# Mutating a minibinder against a RelE/ParE family toxin

Target, a type II toxin-antitoxin system RelE/ParE family toxin from Lachnospiraceae: MDNFEVKLSRESIYDIADISEYIELRFGFERAEQFDDEIQDVLSELSWKFKHNRGTGIYYRGKLILKKVFKPSIIFYFVDDIEKKIYVVRVLRHERDWQKILRETTSYTFD

Starting minibinder, 86 residues: DEELRRLGRRVVEVQREYMRRKGITAADLAKPGGKLRFYLDVLAELLDEGIISLDNPRFLIAAYQRIRAFVFEEIERYREERRRRQ

The predicted pose of the binder on its target:
Amino acid sequence: MDNFEVKLSRESIYDIADISEYIELRFGFERAEQFDDEIQDVLSELSWKFKHNRGTGIYYRGKLILKKVFKPSIIFYFVDDIEKKIYVVRVLRHERDWQKILRETTSYTFD
Amino acid sequence: DEELRRLGRRVVEVQREYMRRKGITAADLAKPGGKLRFYLDVLAELLDEGIISLDNPRFLIAAYQRIRAFVFEEIERYREERRRRQ
């Protein structure tokens, strides 16, 4: 059984760090550590449970961006079925204007 | 896991070298916004040097957790020293 390989953009790991630091400042070190552990579990799950998440209606280089809700955040990714890879483009808090952010982004850093 | 422990030691080395090179102090880290800039800059350094990879989310998040732990200890040490002088 092949799980798809999950790759994070630099933008998405920076997004995670931003959210985690916000949690640390507001709720303390231990709560931020818990968030980091939780999102690691969600990303691991995504490797095999990615097909039934909703589309955003936004495309990146011909591929539909999908969203996985992980409150208060949303994980945005697209799938390459040929390479069997999942590319996480952003991790954004749900109250942000993620539609505008995704529509205006011309590239993501995967190197 | 031994590989994760090795990563942790490497991350600490990179952080100390980065602080030395940029003249970053514990007082800088304790200021509003100082921690986040440091986290992002160190993560970028680790990626540029190939110490962590975007293909390995587990190690990326583990590296970030190590950066936070290091910064937490630096700030606590700094605050303890300030209390002693006052």
């Amino acid at each position: 059984m092949d799980n798809f390989e999950v790759k994070l953009s630099r933008e998405s790991i920076y997004d995670i760090a931003d959210i985690s630091e916000y949690i640390e400042l507001r709720f303390g070190f231990e709560r931020a550590e818990q968030f980091d552990d939780e999102i690691q579990d969600v990303l691991s799950e995504l490797s095999w449970k990615f097909k039934h998440n909703r589309g955003t209606g936004i495309y990146y280089r011909g591929k539909l961006i999908l969203k996985k809700v992980f409150k208060p955040s949303i994980i945005f990714y697209f799938v390459d079925d040929i390479e069997k890879k999942i590319y996480v483009v952003r991790v954004l808090r749900h109250e942000r204007d993620w539609q505008k952010i995704l529509r205006e982004t011309t590239s993501y850093t995967f190197d | 896991d031994e590989e994760l422990r090795r990563l942790g030691r490497r991350v600490v080395e990179v952080q100390r070298e980065y602080m030395r090179r940029k003249g970053i102090t514990a007082a800088d880290l304790a200021k509003p916004g100082g921690k986040l800039r440091f986290y992002l800059d160190v993560l970028a350094e680790l990626l540029d040097e190939g110490i962590i990879s975007l293909d390995n989310p587990r190690f990326l998040i583990a590296a970030y957790q190590r950066i936070r732990a290091f910064v937490f200890e630096e700030i606590e040490r700094y605050r303890e020293e300030r209390r002693r002088r006052q």

The target site combines helical residues between R10 and L43, a strand from E5 to L8, and loop residues including F110 and D111. Acidic side chains surround nonpolar ones such as L8, I13 and F29. The binder meets them with helix 3, helix 4 and the connecting loop.

All structures here are modeled, so every effect on binding is a prediction. Mutations are always in the binder, and each mutant is compared with the current lead, initially the starting design.

## K35→V, L36→G, L40→W, D48→Q

Problem: What follows from removing two charges and resizing two leucines in helix 3?

Solution: A large predicted loss. In the current lead, K35 and D48 form salt bridges with target E24 and R10, while L36 rests against target D18 and E21, and L40 against Y14. The mutant cannot be placed confidently, leaving the cause unresolved.

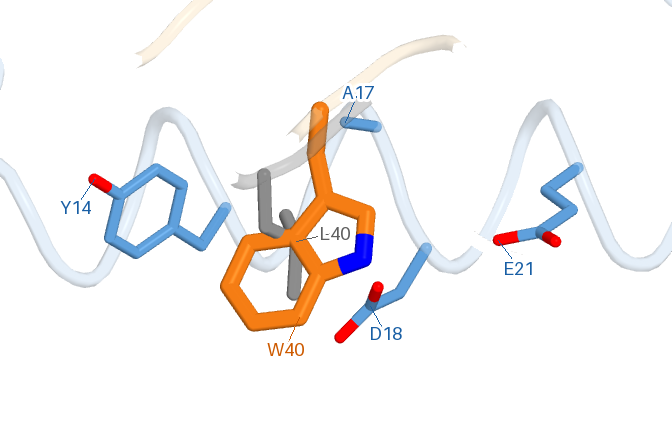
L40→W near target Y14, A17, D18 and E21, with the old side chain gray, the new one orange and target residues blue. Only one of the repeated predictions is pictured each time, with dashes for its possible hydrogen bonds; the text goes by what most predictions agree on, which may be fewer bonds.

## Y39→H, L47→Y, Q65→H, R68→H

Problem: How do these new rings in helices 3 and 4 fare?

Solution: They are predicted to weaken binding greatly, and no reliable complex emerges. Y39 and Q65 hydrogen-bond to target E24 and D37, L47 touches target R10, and R68 pairs with target E24, E33 and D36. Histidine, shorter and mostly neutral, may not reproduce those polar links.

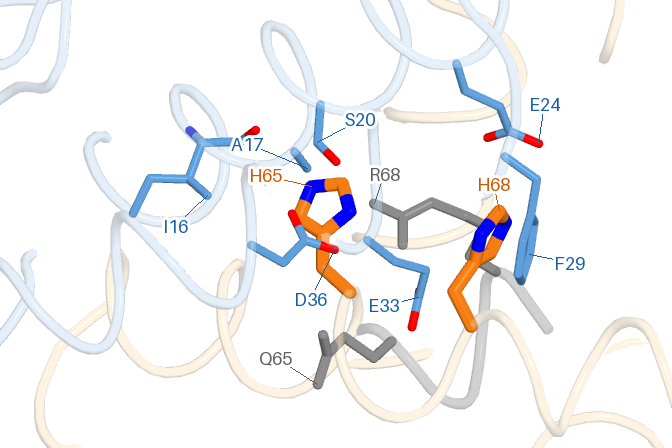
R68→H and Q65→H, overlaid on the current lead's pose, near target E24, F29, E33 and D36.

## L40→R, L47→H, L60→Y, Q65→Y

Problem: Can helices 3 and 4 take more polarity and bulk?

Solution: The set is predicted to be very harmful. The original leucines cover target Y14, R10 and L8, and Q65 bonds to target D37. Disturbed packing is plausible, but the mutant's position is too uncertain to tell.

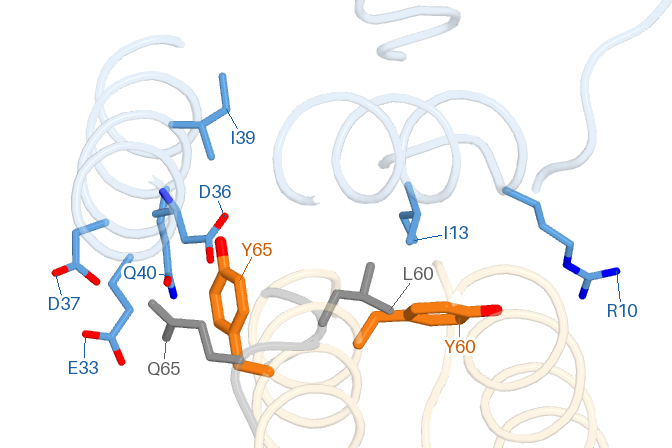
Q65→Y and L60→Y near target I13, D36, D37 and Q40.

## A44→Y, Y64→H, Q65→K, A69→Y

Problem: What if two alanines grow while neighboring positions 64 and 65 change in helix 4?

Solution: The predicted loss is large. Y44 and Y69 now reach target R10 and F29, and K65 forms a salt bridge with target D37. H64 exchanges tyrosine's hydrogen bond to the target A17 backbone for one to D36, while binder L47 leaves target R10. New contacts alone do not ensure improvement.

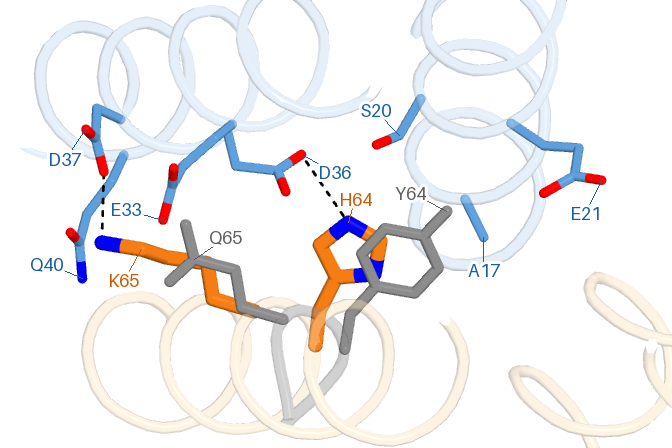
Y64→H and Q65→K near target A17, S20, D36 and D37.

## K35→I, L40→F, D48→E, D55→E

Problem: How do two nonpolar replacements in helix 3 combine with longer acids there and in the loop?

Solution: Binding is predicted to weaken sharply, with no dependable arrangement of the chains. Isoleucine cannot keep K35's salt bridge to target E24. The glutamates preserve charge but might misplace it relative to target R10 and K7, and phenylalanine adds bulk beside target Y14.

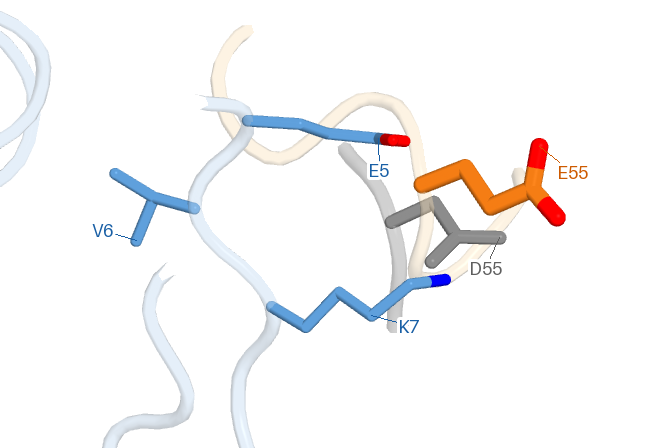
D55→E beside target E5, V6 and K7.

## A44→E, L47→I, L54→I, Y64→I

Problem: What do an acid in helix 3 and isoleucines across the interface accomplish?

Solution: They bring a large predicted loss. E44 hardly reaches target R10 or Y14, and I47 shifts from target R10 to I13. In the loop, I54 keeps its backbone bond to target L8 but stops packing against K7, L8 and R10. I64 only grazes the target helices. Isoleucine's branch near the backbone may fit these spots poorly.

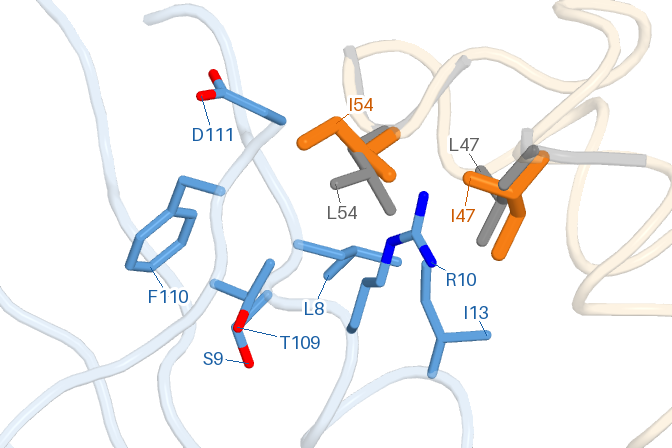
L54→I and L47→I near target L8, R10, I13 and F110.

## L36→V, D48→S

Problem: Does helix 3 tolerate two smaller side chains?

Solution: Shrinking them is predicted to be very harmful, and the model finds no convincing placement. Serine lacks D48's charge for pairing with target R10, and valine may fall short of target D18 and E21. Either could matter.

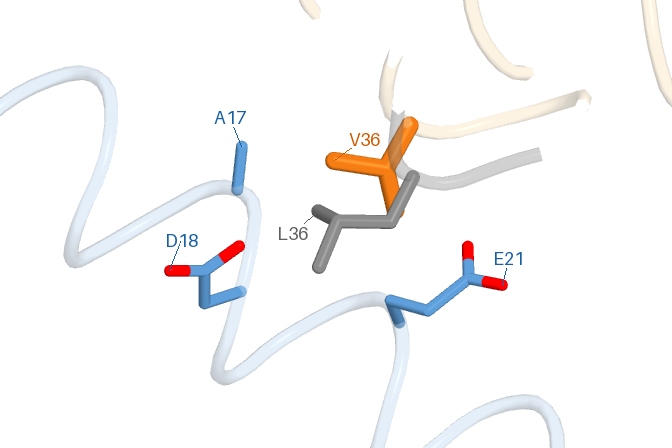
L36→V near target A17, D18 and E21.

## Y64→W, R68→Q, F72→A

Problem: What happens when bulk is redistributed along helix 4?

Solution: A large loss is predicted, and the binding geometry becomes uncertain. Tryptophan might crowd the space Y64 occupies by target A17 and S20. Meanwhile, shortening R68 and F72 removes side-chain atoms that cover target F29.

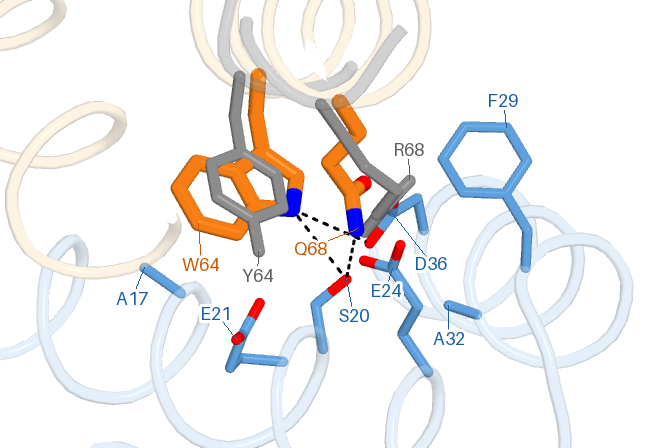
R68→Q and Y64→W near target A17, S20, E24, F29 and D36.

## A44→D, E80→A

Problem: What comes of adding an acid to helix 3 and removing one from helix 4?

Solution: A predicted gain, so this mutant becomes the current lead. Where alanine scarcely met the target, D44 forms a salt bridge with R10 and both packs against and hydrogen-bonds to Y14. Position 80 has no lasting target contact either way, making D44 the likelier contributor, though it is not tested alone.

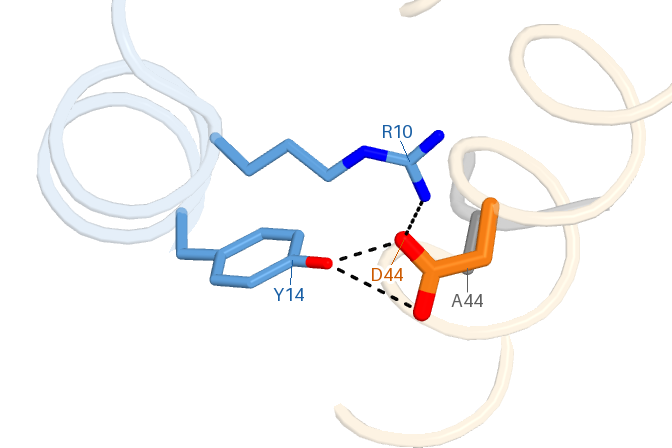
A44→D beside target R10 and Y14.

## L43→Y, L54→N, D55→E

Problem: How does a more polar loop work with an added ring in helix 3?

Solution: The mutant is predicted to weaken binding greatly. Y43 gains packing on target I13, and N54 hydrogen-bonds to the target backbone at L8 and F110, but most of leucine's packing disappears. E55 retains the salt bridge to target K7 while approaching the like-charged E5. Polar bonds may be poor compensation for lost nonpolar cover.

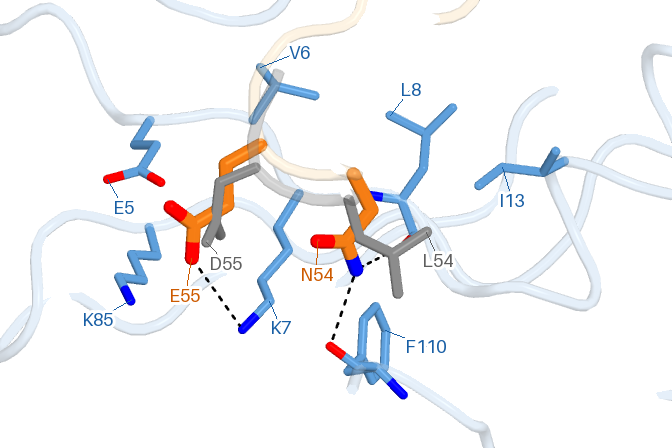
L54→N and D55→E near target E5, K7, L8 and F110.

## L40→R, D44→E, D55→E

Problem: Do longer, charged side chains suit helix 3 and the loop?

Solution: Together they are predicted to be harmful. R40 still lies against target Y14, and E44 keeps the bonds to target R10 and Y14. However, binder L47 and D48 lose their hold on target R10, and E55 sits near target E5. Extra length may disrupt neighbors even when a residue keeps its own partners.

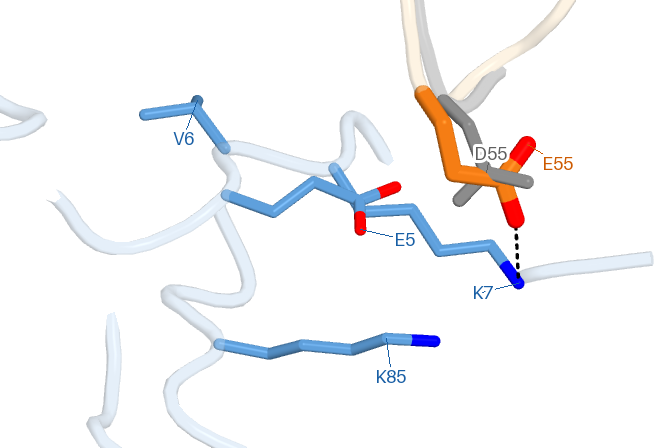
D55→E near target E5, V6, K7 and K85.

## Y39→F, R58→K, Q65→E, R68→Y

Problem: What is the effect of dropping a hydroxyl in helix 3 and making helix 4 more negative?

Solution: The model predicts a large loss and settles on no trustworthy complex. Phenylalanine cannot make Y39's hydrogen bond to target E24, and E65 could be repelled by target D36 and D37. R58's packing on target Q40 and R68's salt bridge to D36 are also at stake.

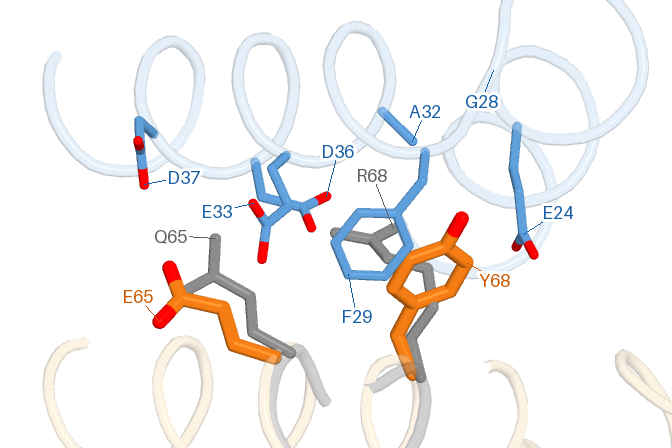
R68→Y and Q65→E, overlaid on the current lead's pose, near target F29, E33, D36 and D37.

## D55→S, L60→T, R68→M, F72→H

Problem: What happens when the loop and helix 4 each lose a charge and two nonpolar residues turn polar?

Solution: This is predicted to strengthen binding, and all four mutations enter the current lead. S55 replaces salt bridges to target K7 and K85 with a hydrogen bond to K7, and T60 moves from target L8 to I13. M68 loses arginine's polar bonds but still packs against target E24, F29, A32 and E33, while H72 stays on F29. Binder S53 gains a hydrogen bond to target D111. No mutation can be credited separately, but the lost salt bridges appear dispensable here.

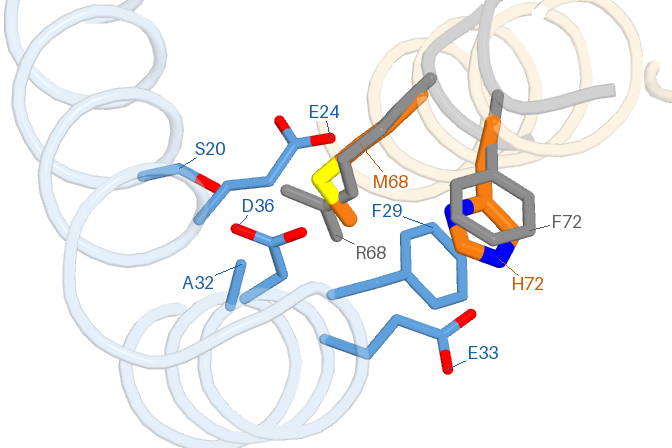
R68→M and F72→H near target E24, F29, A32 and E33.

## Y39→F, D48→I, P57→D

Problem: Can helix 3 become less polar while helix 4 starts with an acid?

Solution: A large predicted loss results, without a credible docked structure. The replacements cannot supply Y39's hydrogen bond to target E24 or D48's salt bridge to R10. Aspartate also puts charge where P57 meets the nonpolar target V6 and L8.

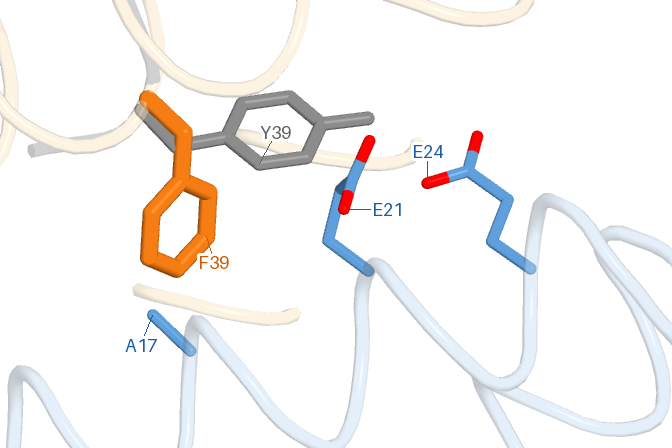
Y39→F, overlaid on the current lead's pose, near target A17, E21 and E24.

## T60→I, H72→M

Problem: Is a more hydrophobic helix 4 helpful?

Solution: This pair is predicted to weaken binding. I60 touches target L8 as well as I13, and M72 touches E24 as well as F29. Yet binder Y39 and S53 lose their hydrogen bonds to target E24 and D111, which may outweigh the added packing.

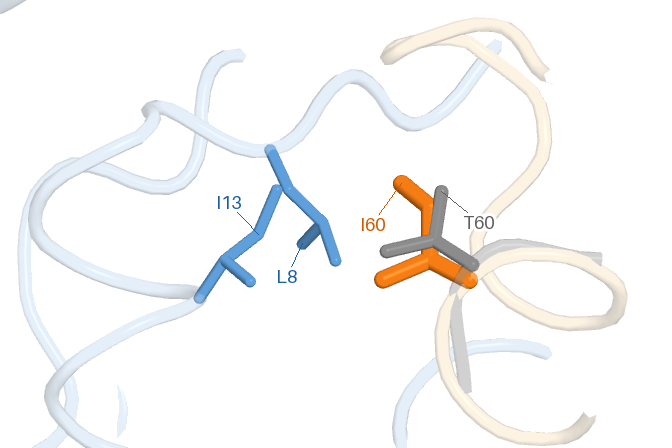
T60→I beside target L8 and I13.

## Q15→S, Y18→F, Y64→L

Problem: How do two changes in helix 1 combine with a leucine in helix 4?

Solution: They are predicted to be helpful, and the current lead takes all three. L64 gives up tyrosine's hydrogen bond to the target A17 backbone and packs against I16 and A17, a nonpolar patch that plausibly suits it. Binder L36 gains target A17, while M68 shifts toward target S20 and away from F29, A32 and E33. Positions 15 and 18 make no persistent target contact, though indirect effects remain possible.

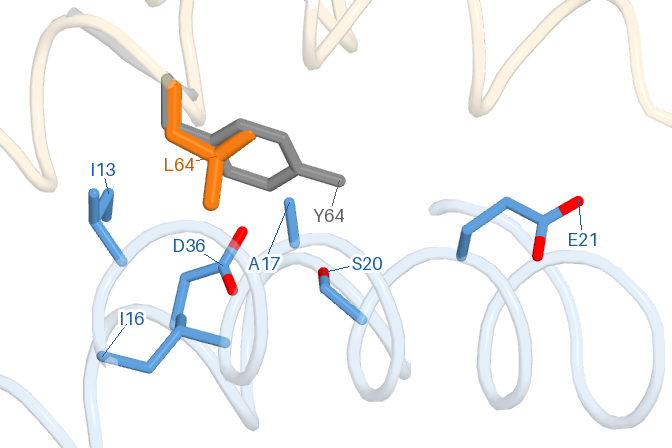
Y64→L near target I13, I16, A17 and S20.

## L47→E, T60→M

Problem: What do another acid in helix 3 and a longer residue in helix 4 achieve?

Solution: The outcome is a predicted loss. E47 forms a salt bridge with target R10, but binder D44 loses its own, along with its packing on target Y14. The acids may compete for one arginine. M60 touches only target I13, whereas T60 in the current lead also reaches L8.

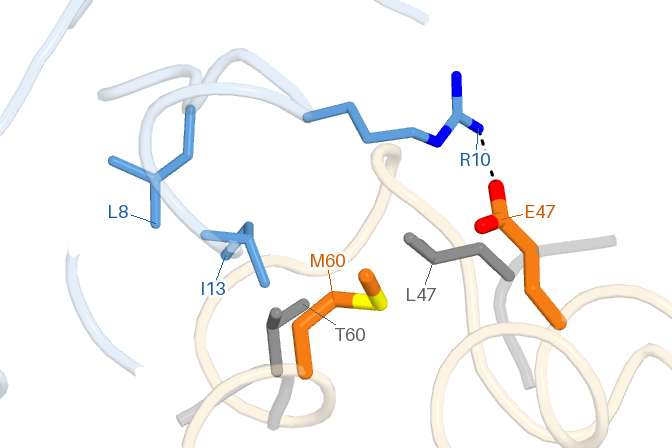
T60→M and L47→E near target L8, R10 and I13.

## D44→S, L47→F, L54→F, M68→Q

Problem: How do larger rings in helix 3 and the loop fare alongside two neutral polar replacements?

Solution: Binding is predicted to weaken. F47 adds target I13, F54 trades target S9 for F110, and Q68 exchanges packing for a hydrogen bond to target S20. S44 largely lets go of target R10 and Y14, and binder S53 loses target D111. Those missing polar links may explain the decline.

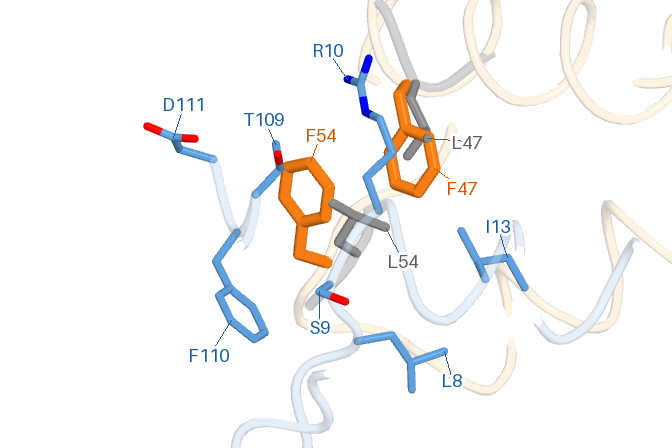
L54→F and L47→F near target L8, R10, I13 and F110.

## The resulting design

The best design carries Q15→S, Y18→F, A44→D, D55→S, L60→T, Y64→L, R68→M, F72→H and E80→A. Its modeled interface is confident, with a large predicted gain over the start.

Final sequence: DEELRRLGRRVVEVSREFMRRKGITAADLAKPGGKLRFYLDVLDELLDEGIISLSNPRFTIAALQRIMAFVHEEIERYRAERRRRQ

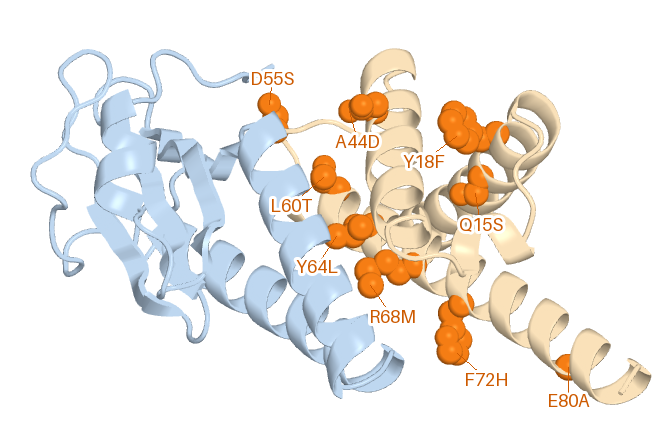
The final complex, with the target pale blue, the binder pale orange and side chains differing from the start as orange spheres.

## What this target wants

Because mutations come in groups, these preferences are inferences. Along helix 3, the predictions favor short acids at 44 and 48 for target R10, with leucine between them at 47. They also favor L36 and L40 for packing near target A17 and Y14, and K35 and Y39 for polar bonds to target E24.

In the loop, the favored L54 combines packing with a backbone bond to target L8, flanked by serines bonding to target D111 and K7. Along helix 4, the predictions favor P57 and a compact T60 over target L8, leucine at 64 against target I16 and A17, and Q65 bonding to target D37. Neutral M68 packs beside target S20 and E24, and H72 covers target F29.

The predictions argue against replacing Y39, D48 or L54, adding an acid at 47, lengthening the acid at 55, or putting bulky rings at 40 and 60. Extra contacts offer little when they displace established ones.